# Refining a minibinder against a RimI-like acetylase

The target is a ribosomal protein S18 acetylase RimI-like enzyme from Flavobacteriaceae, possibly a single domain of it.

Target sequence: MKSIKNITAEETYSIRKEVLRKGIDLPYEFNGDFDKDTFHLGAYKNGELVGVVSFMRVKCDSLKGNQYQLRGMATLSKARGLGFGRLLINTATNELKKKEVDFIWCNAREVALKFYENNGFKILGDSFEIDKVGTHFKMYKNLNL

Starting binder sequence: NLNESRFSEAQLRDGRNLYRELKAQGKSEREIARILYRKLEKKYNLDDADALALIFIIKKIVS

The two are predicted to dock like this:
């Protein structure tokens, strides 16, 4: 059984640590995790938390209107390819539309480009290369379509 | 080969200055990296990928 729930910032930490900090001794707490307008979503498989994502009210200079930044998208390796990422994005899209948000934006690694494009995101501007981290794209999703 | 163009001169300067300050305080490289991440991520509202990249670039510049 697949479900999406609102979770606390602290509830995201185990998956952030395992997925986003594997082999990296750097913080997995994000600035803005406890801001009033921030929310976090968890994806559950048979009652087990297997995926997380966070949404923060942060503006991208290139976009106008009401915006949220998508941060910290992470799914346990055992749960990848099972539709949890799409379910997280779709749930967030519906909630943000109710809040009259115009755009979601994110910085995405190249490996995730196809995933975001398949979920209604478009590339914003040129690609860029970060030494030892890889190619990145700024991306956005228009919520008024 | 350094992708410094992604980051502003202010971001790079803040990182180097903070590194030097923390090093002068006797902090380890591990502790410095963690403090740099937290401070720069907060100050510039960096997402995770950018924060990691900035920390790695600062470490390269100061080495």

All structures and binding effects described here are computed, not measured.

## Mutant 1

The binder mutations p.Arg30His and p.Asp47Leu are predicted to impair binding, so the starting design remains the running best. Arg30, in helix 3, forms a salt bridge with target Asp25, while the loop residue Asp47 hydrogen-bonds to target Asn107. The mutant cannot be placed reliably, but histidine is shorter and mostly neutral, and leucine's side chain cannot hydrogen-bond, so both links are probably compromised.

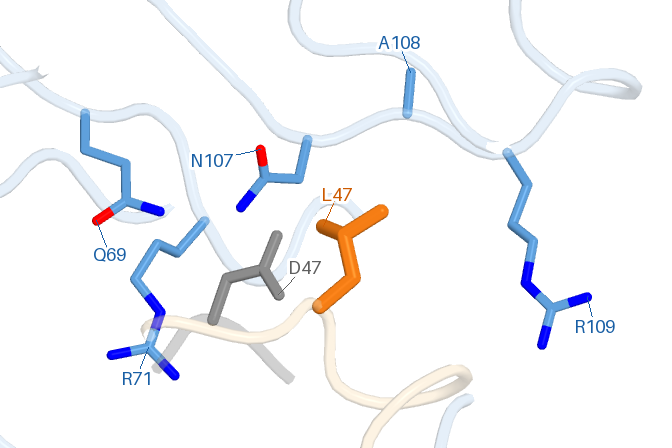
The p.Asp47Leu site, with the old side chain gray, the new one orange, and target residues including Gln69, Arg71 and Asn107 blue. In every panel, a dashed line is a polar contact in that particular model; the text goes by what most predictions agree on, which may be fewer bonds.

## Mutant 2

With p.Arg30Lys, p.Tyr37Ile and p.Ala53Trp, computed binding goes down, and the binder's position becomes uncertain. Lysine preserves the charge facing target Asp25. Isoleucine, however, lacks the ring and hydroxyl with which Tyr37, in helix 3, covers target Leu26 and Pro27 and hydrogen-bonds to target Arg21. Tryptophan may also be too bulky where Ala53, in helix 4, meets target Ile130.

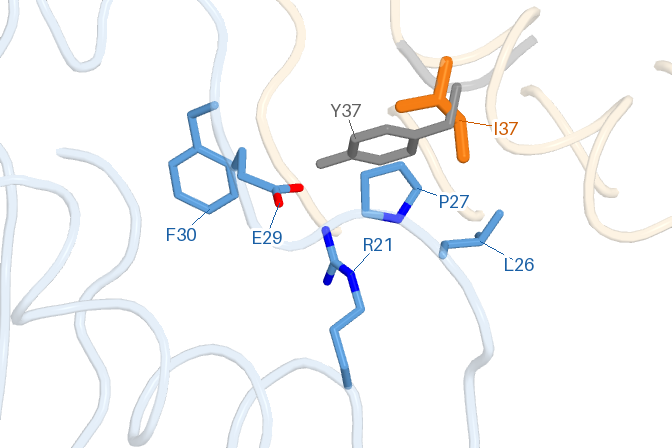
The p.Tyr37Ile mutation, overlaid on the earlier design's pose, near target Arg21, Leu26 and Pro27.

## Mutant 3

Combining p.Arg34Tyr and p.Asp50Glu makes the modelled interaction much stronger, and this mutant becomes the running best. In helix 3, Arg34 pairs with target Asp25 and touches Pro27. Tyrosine trades the salt bridge for a hydrogen bond and lies along target Asp25, Leu26 and Pro27. Position 50, in helix 4, only grazes the target before and after. Broader packing may help, but neither mutation is tested alone.

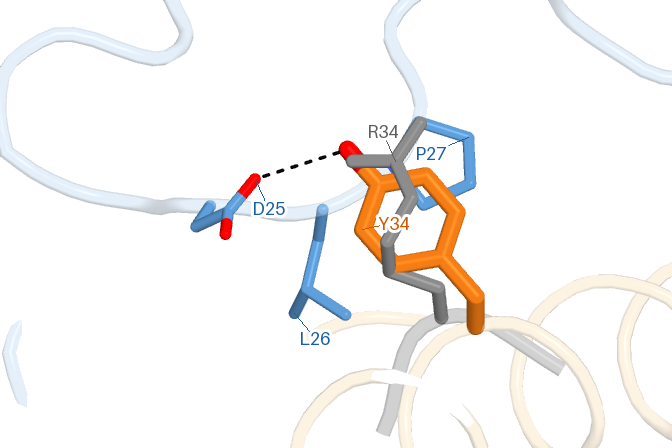
The p.Arg34Tyr mutation beside target Asp25, Leu26 and Pro27.

## Mutant 4

The helix 3 mutations p.Arg30Lys, p.Ala33Val and p.Glu41Arg are predicted to destabilize the complex severely. Lys30 loses arginine's salt bridge to target Asp25, so charge alone seems insufficient. Val33 makes no lasting contact, though alanine contributed little. Arg41 abandons glutamate's contacts with target Phe30 and Asn31, reaching the backbone of target Glu29 instead.

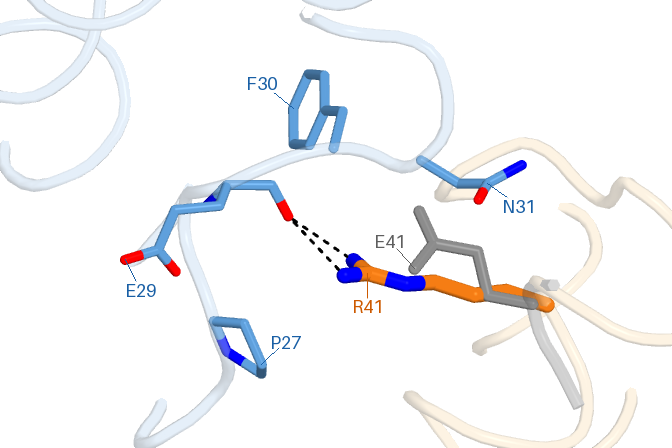
The p.Glu41Arg mutation near target Glu29, Phe30 and Asn31.

## Mutant 5

A mutant carrying p.Asn3Thr, p.Asp48Glu and p.Ala53Pro is far less likely to bind, by the model, and finds no dependable orientation. Asn3, in helix 1, normally hydrogen-bonds to the backbone of target Glu129. In helix 4, Asp48 rests on target Phe30 and Ala53 on target Ile130. Proline lacks the amide hydrogen a helix needs, making it a plausible culprit.

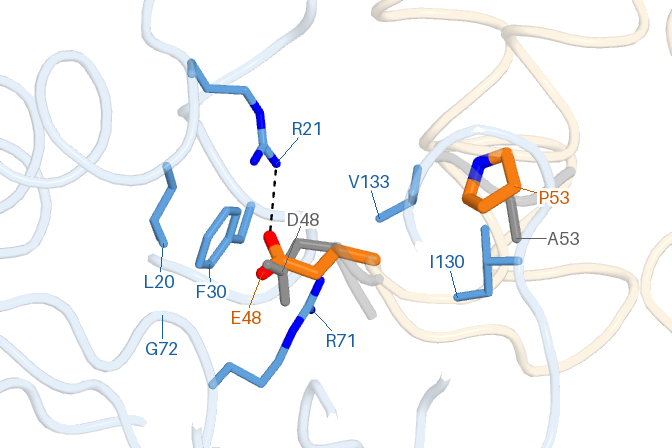
The p.Asp48Glu and p.Ala53Pro mutations with target Arg21, Phe30 and Ile130.

## Mutant 6

Computed binding goes down with p.Asn3Tyr, p.Glu50Asp and p.Ala53Gln. Some contacts are gained: Asp50 hydrogen-bonds to target Asn107, and Gln53 reaches target Phe128 and the Glu129 backbone. But Tyr3 loses asparagine's hold on that backbone, and binder Leu52 leaves target Arg21 and Leu26. The losses may outweigh the gains.

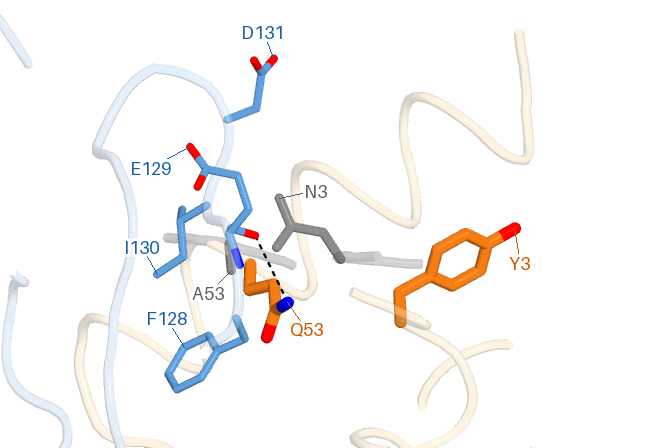
The p.Ala53Gln and p.Asn3Tyr mutations along target Phe128, Glu129 and Ile130.

## Mutant 7

Together, p.Tyr34Arg and p.Phe56Gln make the modelled interaction much weaker. Tyr34 covers target Asp25 through Pro27, and Phe56, in helix 4, lies against target Leu26, Asp131 and Lys132. Both rings give way to flexible polar side chains. With no reliable model of the complex, neither can be blamed individually.

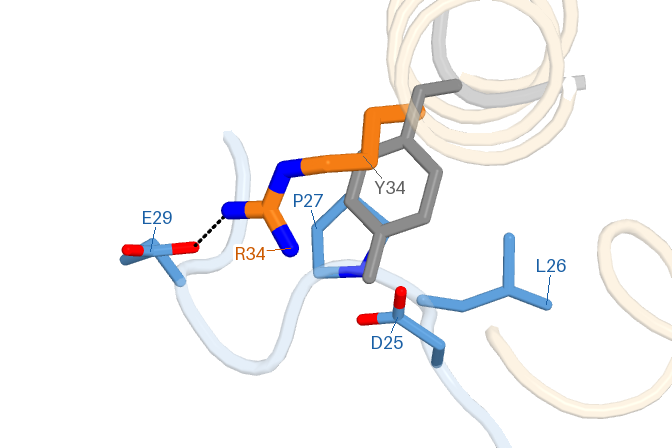
The p.Tyr34Arg mutation near target Asp25, Leu26 and Pro27.

## Mutant 8

The set p.Leu46Ala, p.Glu50Arg and p.Leu52Ile is predicted to impair binding greatly, leaving the binding mode unresolved. Leu46, in the loop, and Glu50 make only glancing contacts, whereas Leu52, in helix 4, nestles against target Arg21, Ile24 and Leu26. Isoleucine's branch near the backbone could spoil that fit, and the charge reversal at 50 may also matter.

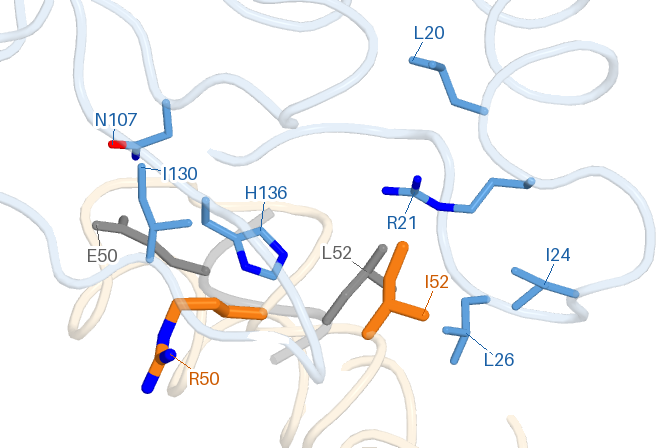
The p.Leu52Ile and p.Glu50Arg mutations with target Arg21, Ile24, Leu26 and Asn107.

## Mutant 9

With p.Lys42Pro, p.Asn45Asp and p.Phe56Lys, computed binding goes down sharply, and no trustworthy pose emerges. Lys42 and the loop residue Asn45 only brush target Asn31, but proline could distort the end of helix 3. Lysine at 56 also puts a positive charge where the ring met target Leu26 and Lys132.

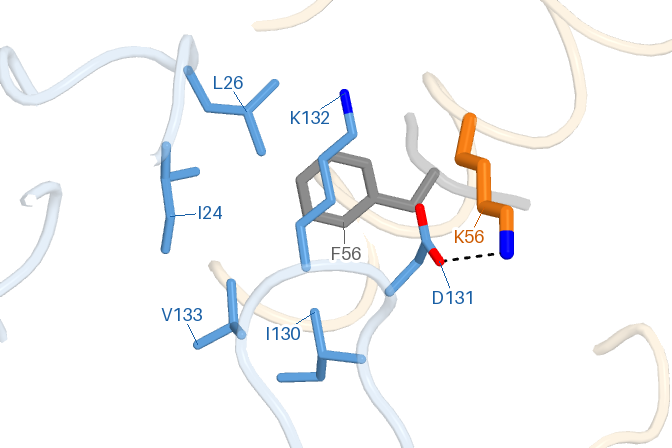
The p.Phe56Lys mutation near target Leu26, Asp131 and Lys132.

## Mutant 10

The pair p.Ala33Gly and p.Arg38Glu is predicted to destabilize the complex. Arg38, in helix 3, rests on target Pro27 and binds target Glu29 through both its charge and its backbone. Glu38 keeps none of this, as expected of one acid facing another. Gly33 still skims target Leu26, but may loosen the helix.

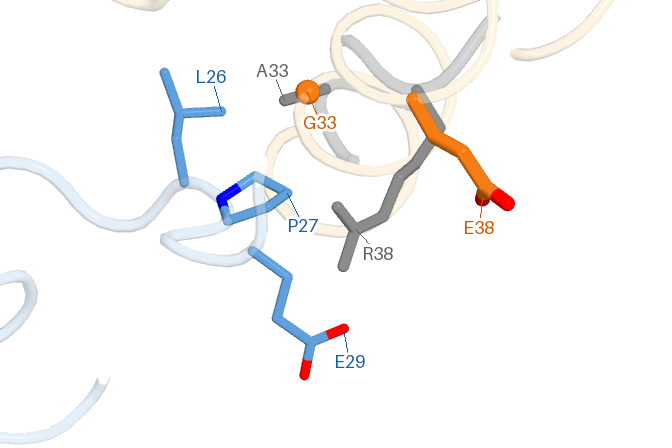
The p.Arg38Glu and p.Ala33Gly mutations beside target Leu26, Pro27 and Glu29.

## Mutant 11

Introducing p.Tyr37His and p.Leu46Phe leaves the binder much less likely to bind, by the model. Its placement is uncertain, but histidine may be too short to bond to target Arg21 while covering Leu26 and Pro27, as Tyr37 does. Phenylalanine also adds bulk where Leu46 only just meets target Arg71.

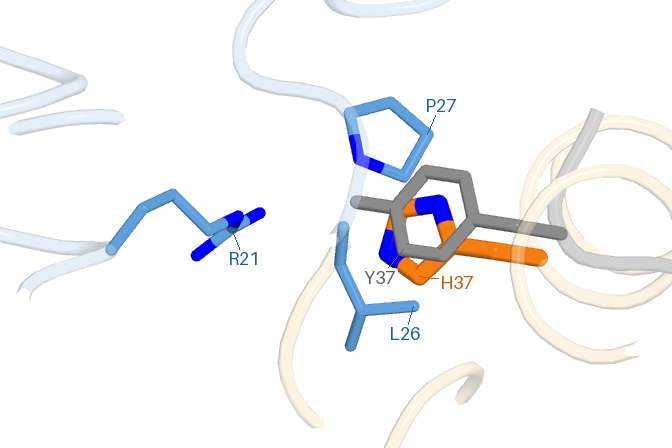
The p.Tyr37His mutation with target Arg21, Leu26 and Pro27.

## Mutant 12

The combination p.Arg6Met, p.Leu12Lys and p.Phe56Gln is predicted to improve binding and becomes the running best. Met6, in helix 1, keeps arginine's contact with target Phe128, while position 12, in helix 2, stays off the interface. Gln56 gives up the ring's contact with target Leu26 but hydrogen-bonds to the backbone of target Glu129 and Asp131. An amide suits such exposed backbone, although mutant 7 shows that Gln56 does not guarantee a gain.

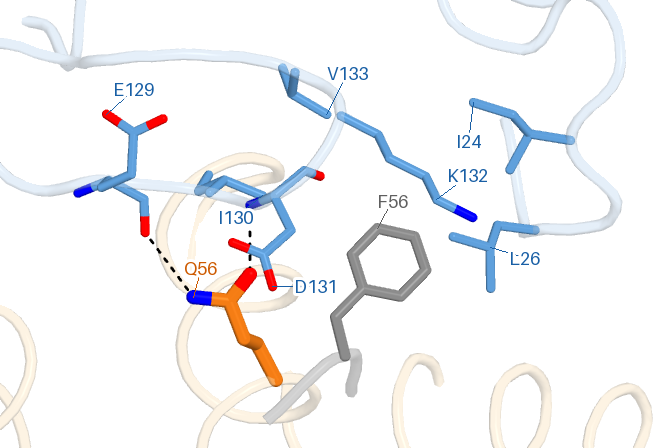
The p.Phe56Gln mutation with target Leu26, Glu129, Ile130 and Asp131.

## Mutant 13

The modelled interaction gets far weaker with p.Met6Phe, p.Arg30Asn and p.Leu46Glu, and the binder lacks a convincing pose. Phenylalanine is stiffer than Met6 against target Phe128, and asparagine may not reach target Asp25 as Arg30 does. Glutamate at 46 might be expected to attract nearby target Arg71, but it does not rescue the combination.

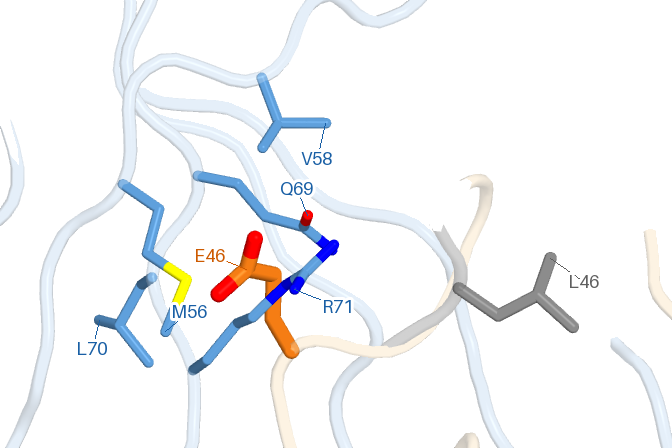
The p.Leu46Glu mutation, overlaid on the earlier design's pose, near target Val58, Gln69 and Arg71.

## Mutant 14

Computed binding goes down steeply with p.Asn1His, p.Lys42Ser and p.Gln56Leu. The terminal Asn1 is marginal to the interface, and Lys42 leans on target Asn31. No dependable pose shows the replacements' contacts, but leucine cannot reproduce the side-chain hydrogen bonds from Gln56 to the target backbone.

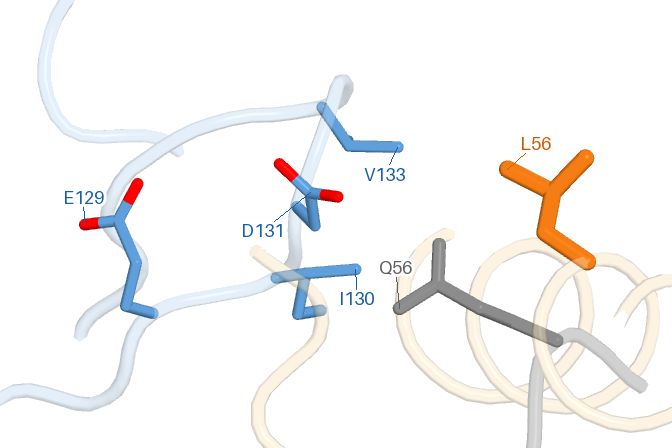
The p.Gln56Leu mutation beside target Glu129, Ile130 and Asp131.

## Mutant 15

Pairing p.Met6Asn with p.Leu52Met is predicted to impair binding severely. The short, polar Asn6 loses contact with target Phe128, and position 52 shifts from target Ile130 to Leu26. Binder Asn3 and Gln56 both lose their bonds to the target Glu129 backbone, suggesting that the grip on this whole strand slackens.

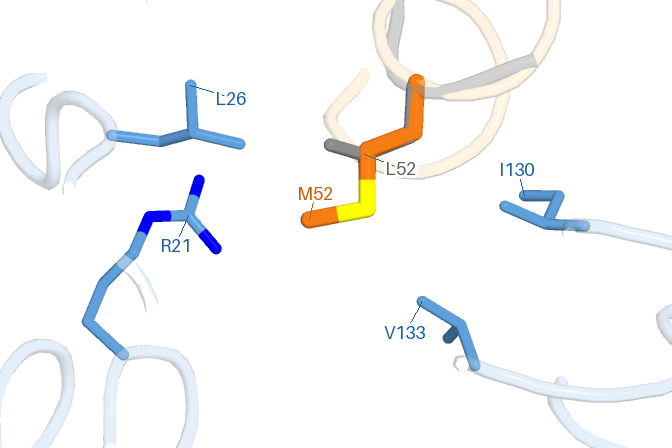
The p.Leu52Met mutation with target Leu26, Ile130 and Val133.

## Mutant 16

The mutations p.Tyr34Arg and p.Glu41Ser are predicted to stabilize the complex, giving a new running best. Tyr34 had lost its hydrogen bond to target Asp25 in mutant 12. Arginine restores the salt bridge and bonds to that residue's backbone while still covering target Leu26 and Pro27. Ser41 gives up glutamate's packing on target Phe30 but bonds to target Asn31 through its own backbone. Arg34 and Gln56 also coincide in mutant 7, so their value apparently depends on the surrounding sequence.

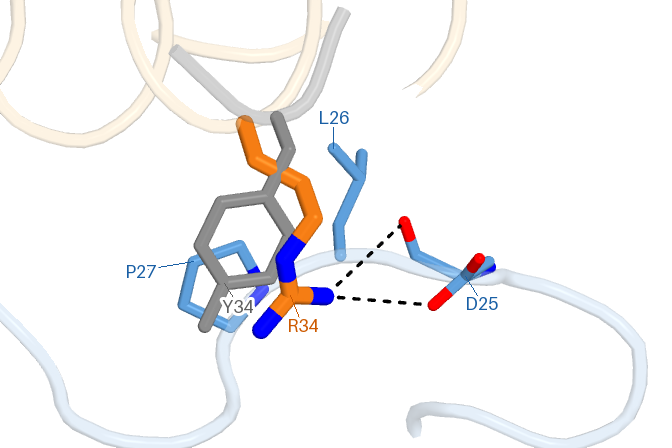
The p.Tyr34Arg mutation against target Asp25, Leu26 and Pro27.

## Mutant 17

With p.Leu46Ala and p.Gln56Met, the modelled interaction gets weaker. Met56 still touches target Asp131 but loses glutamine's backbone hydrogen bonds, suggesting that the amide matters more than length. Ala46 remains peripheral, though binder Ser41 also loses its bond to target Asn31.

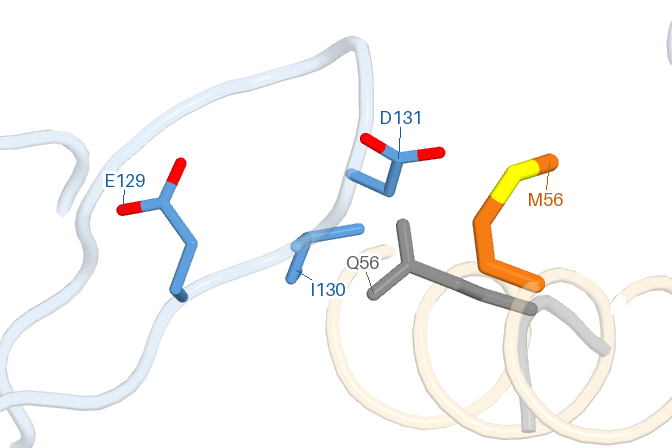
The p.Gln56Met mutation beside target Glu129, Ile130 and Asp131.

## Mutant 18

The mutant with p.Met6Arg, p.Ala33Gln and p.Glu50Asp is less likely to bind, by the model. Arg6 retains contact with target Phe128 but brings its charge close to target Lys138, a possible repulsion that methionine avoids. Asp50 hydrogen-bonds to target Asn107, as Glu50 does in the running best, and Gln33 forms no stable contact.

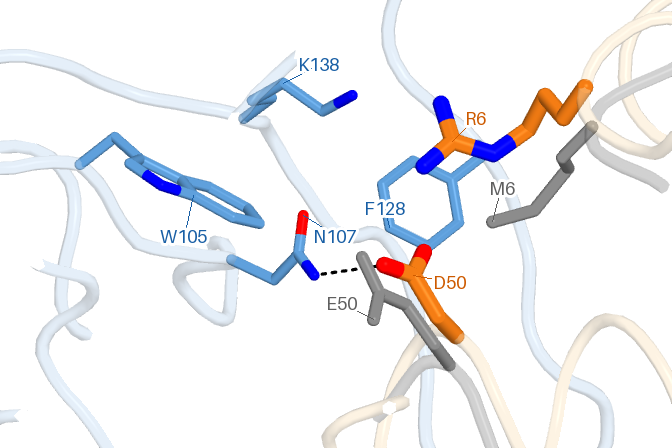
The p.Met6Arg and p.Glu50Asp mutations with target Asn107, Phe128 and Lys138.

## The final design and what the target favors

Mutant 16 is the best overall, with a confidently modelled interface and predicted binding far above that of the start. It carries p.Arg6Met, p.Leu12Lys, p.Glu41Ser, p.Asp50Glu and p.Phe56Gln, with position 34 back at arginine.

Final binder sequence: NLNESMFSEAQKRDGRNLYRELKAQGKSEREIARILYRKLSKKYNLDDAEALALIQIIKKIVS

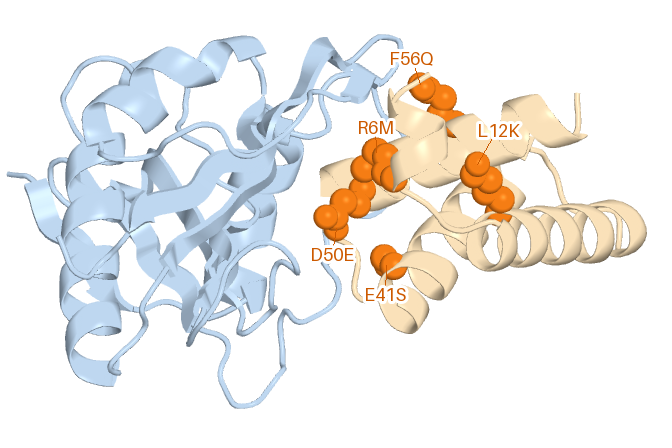
The final complex, with the target pale blue, the binder pale orange and side chains that differ from the start as orange spheres.

Because every mutant combines mutations, single-position preferences are inferences. Along the target loop from Arg21 to Asn31, the predictions favor binder arginines at 30 and 38, facing Asp25 and Glu29, and Tyr37 reaching Arg21. Position 34 takes arginine or tyrosine, depending on context, to engage target Asp25 and cover Leu26 and Pro27.

In the middle, they favor a small serine at 41 and polar side chains nearby: binder Asn45 bonds to target Asn31, Asp47 to Gln69 and Asn107, Asp48 to Arg21, and Glu50 to Asn107.

Along target Phe128 to Asp131, they favor binder amides at 3 and 56 for backbone hydrogen bonds, with nonpolar Met6, Leu52 and Ala53 against target Phe128 and Ile130.

The predictions disfavor helix prolines, an acid at 38, arginine at 41, smaller replacements for Arg30 or Tyr37, a short polar or positive side chain at 6, and exchanging the amide of Gln56 for leucine or methionine.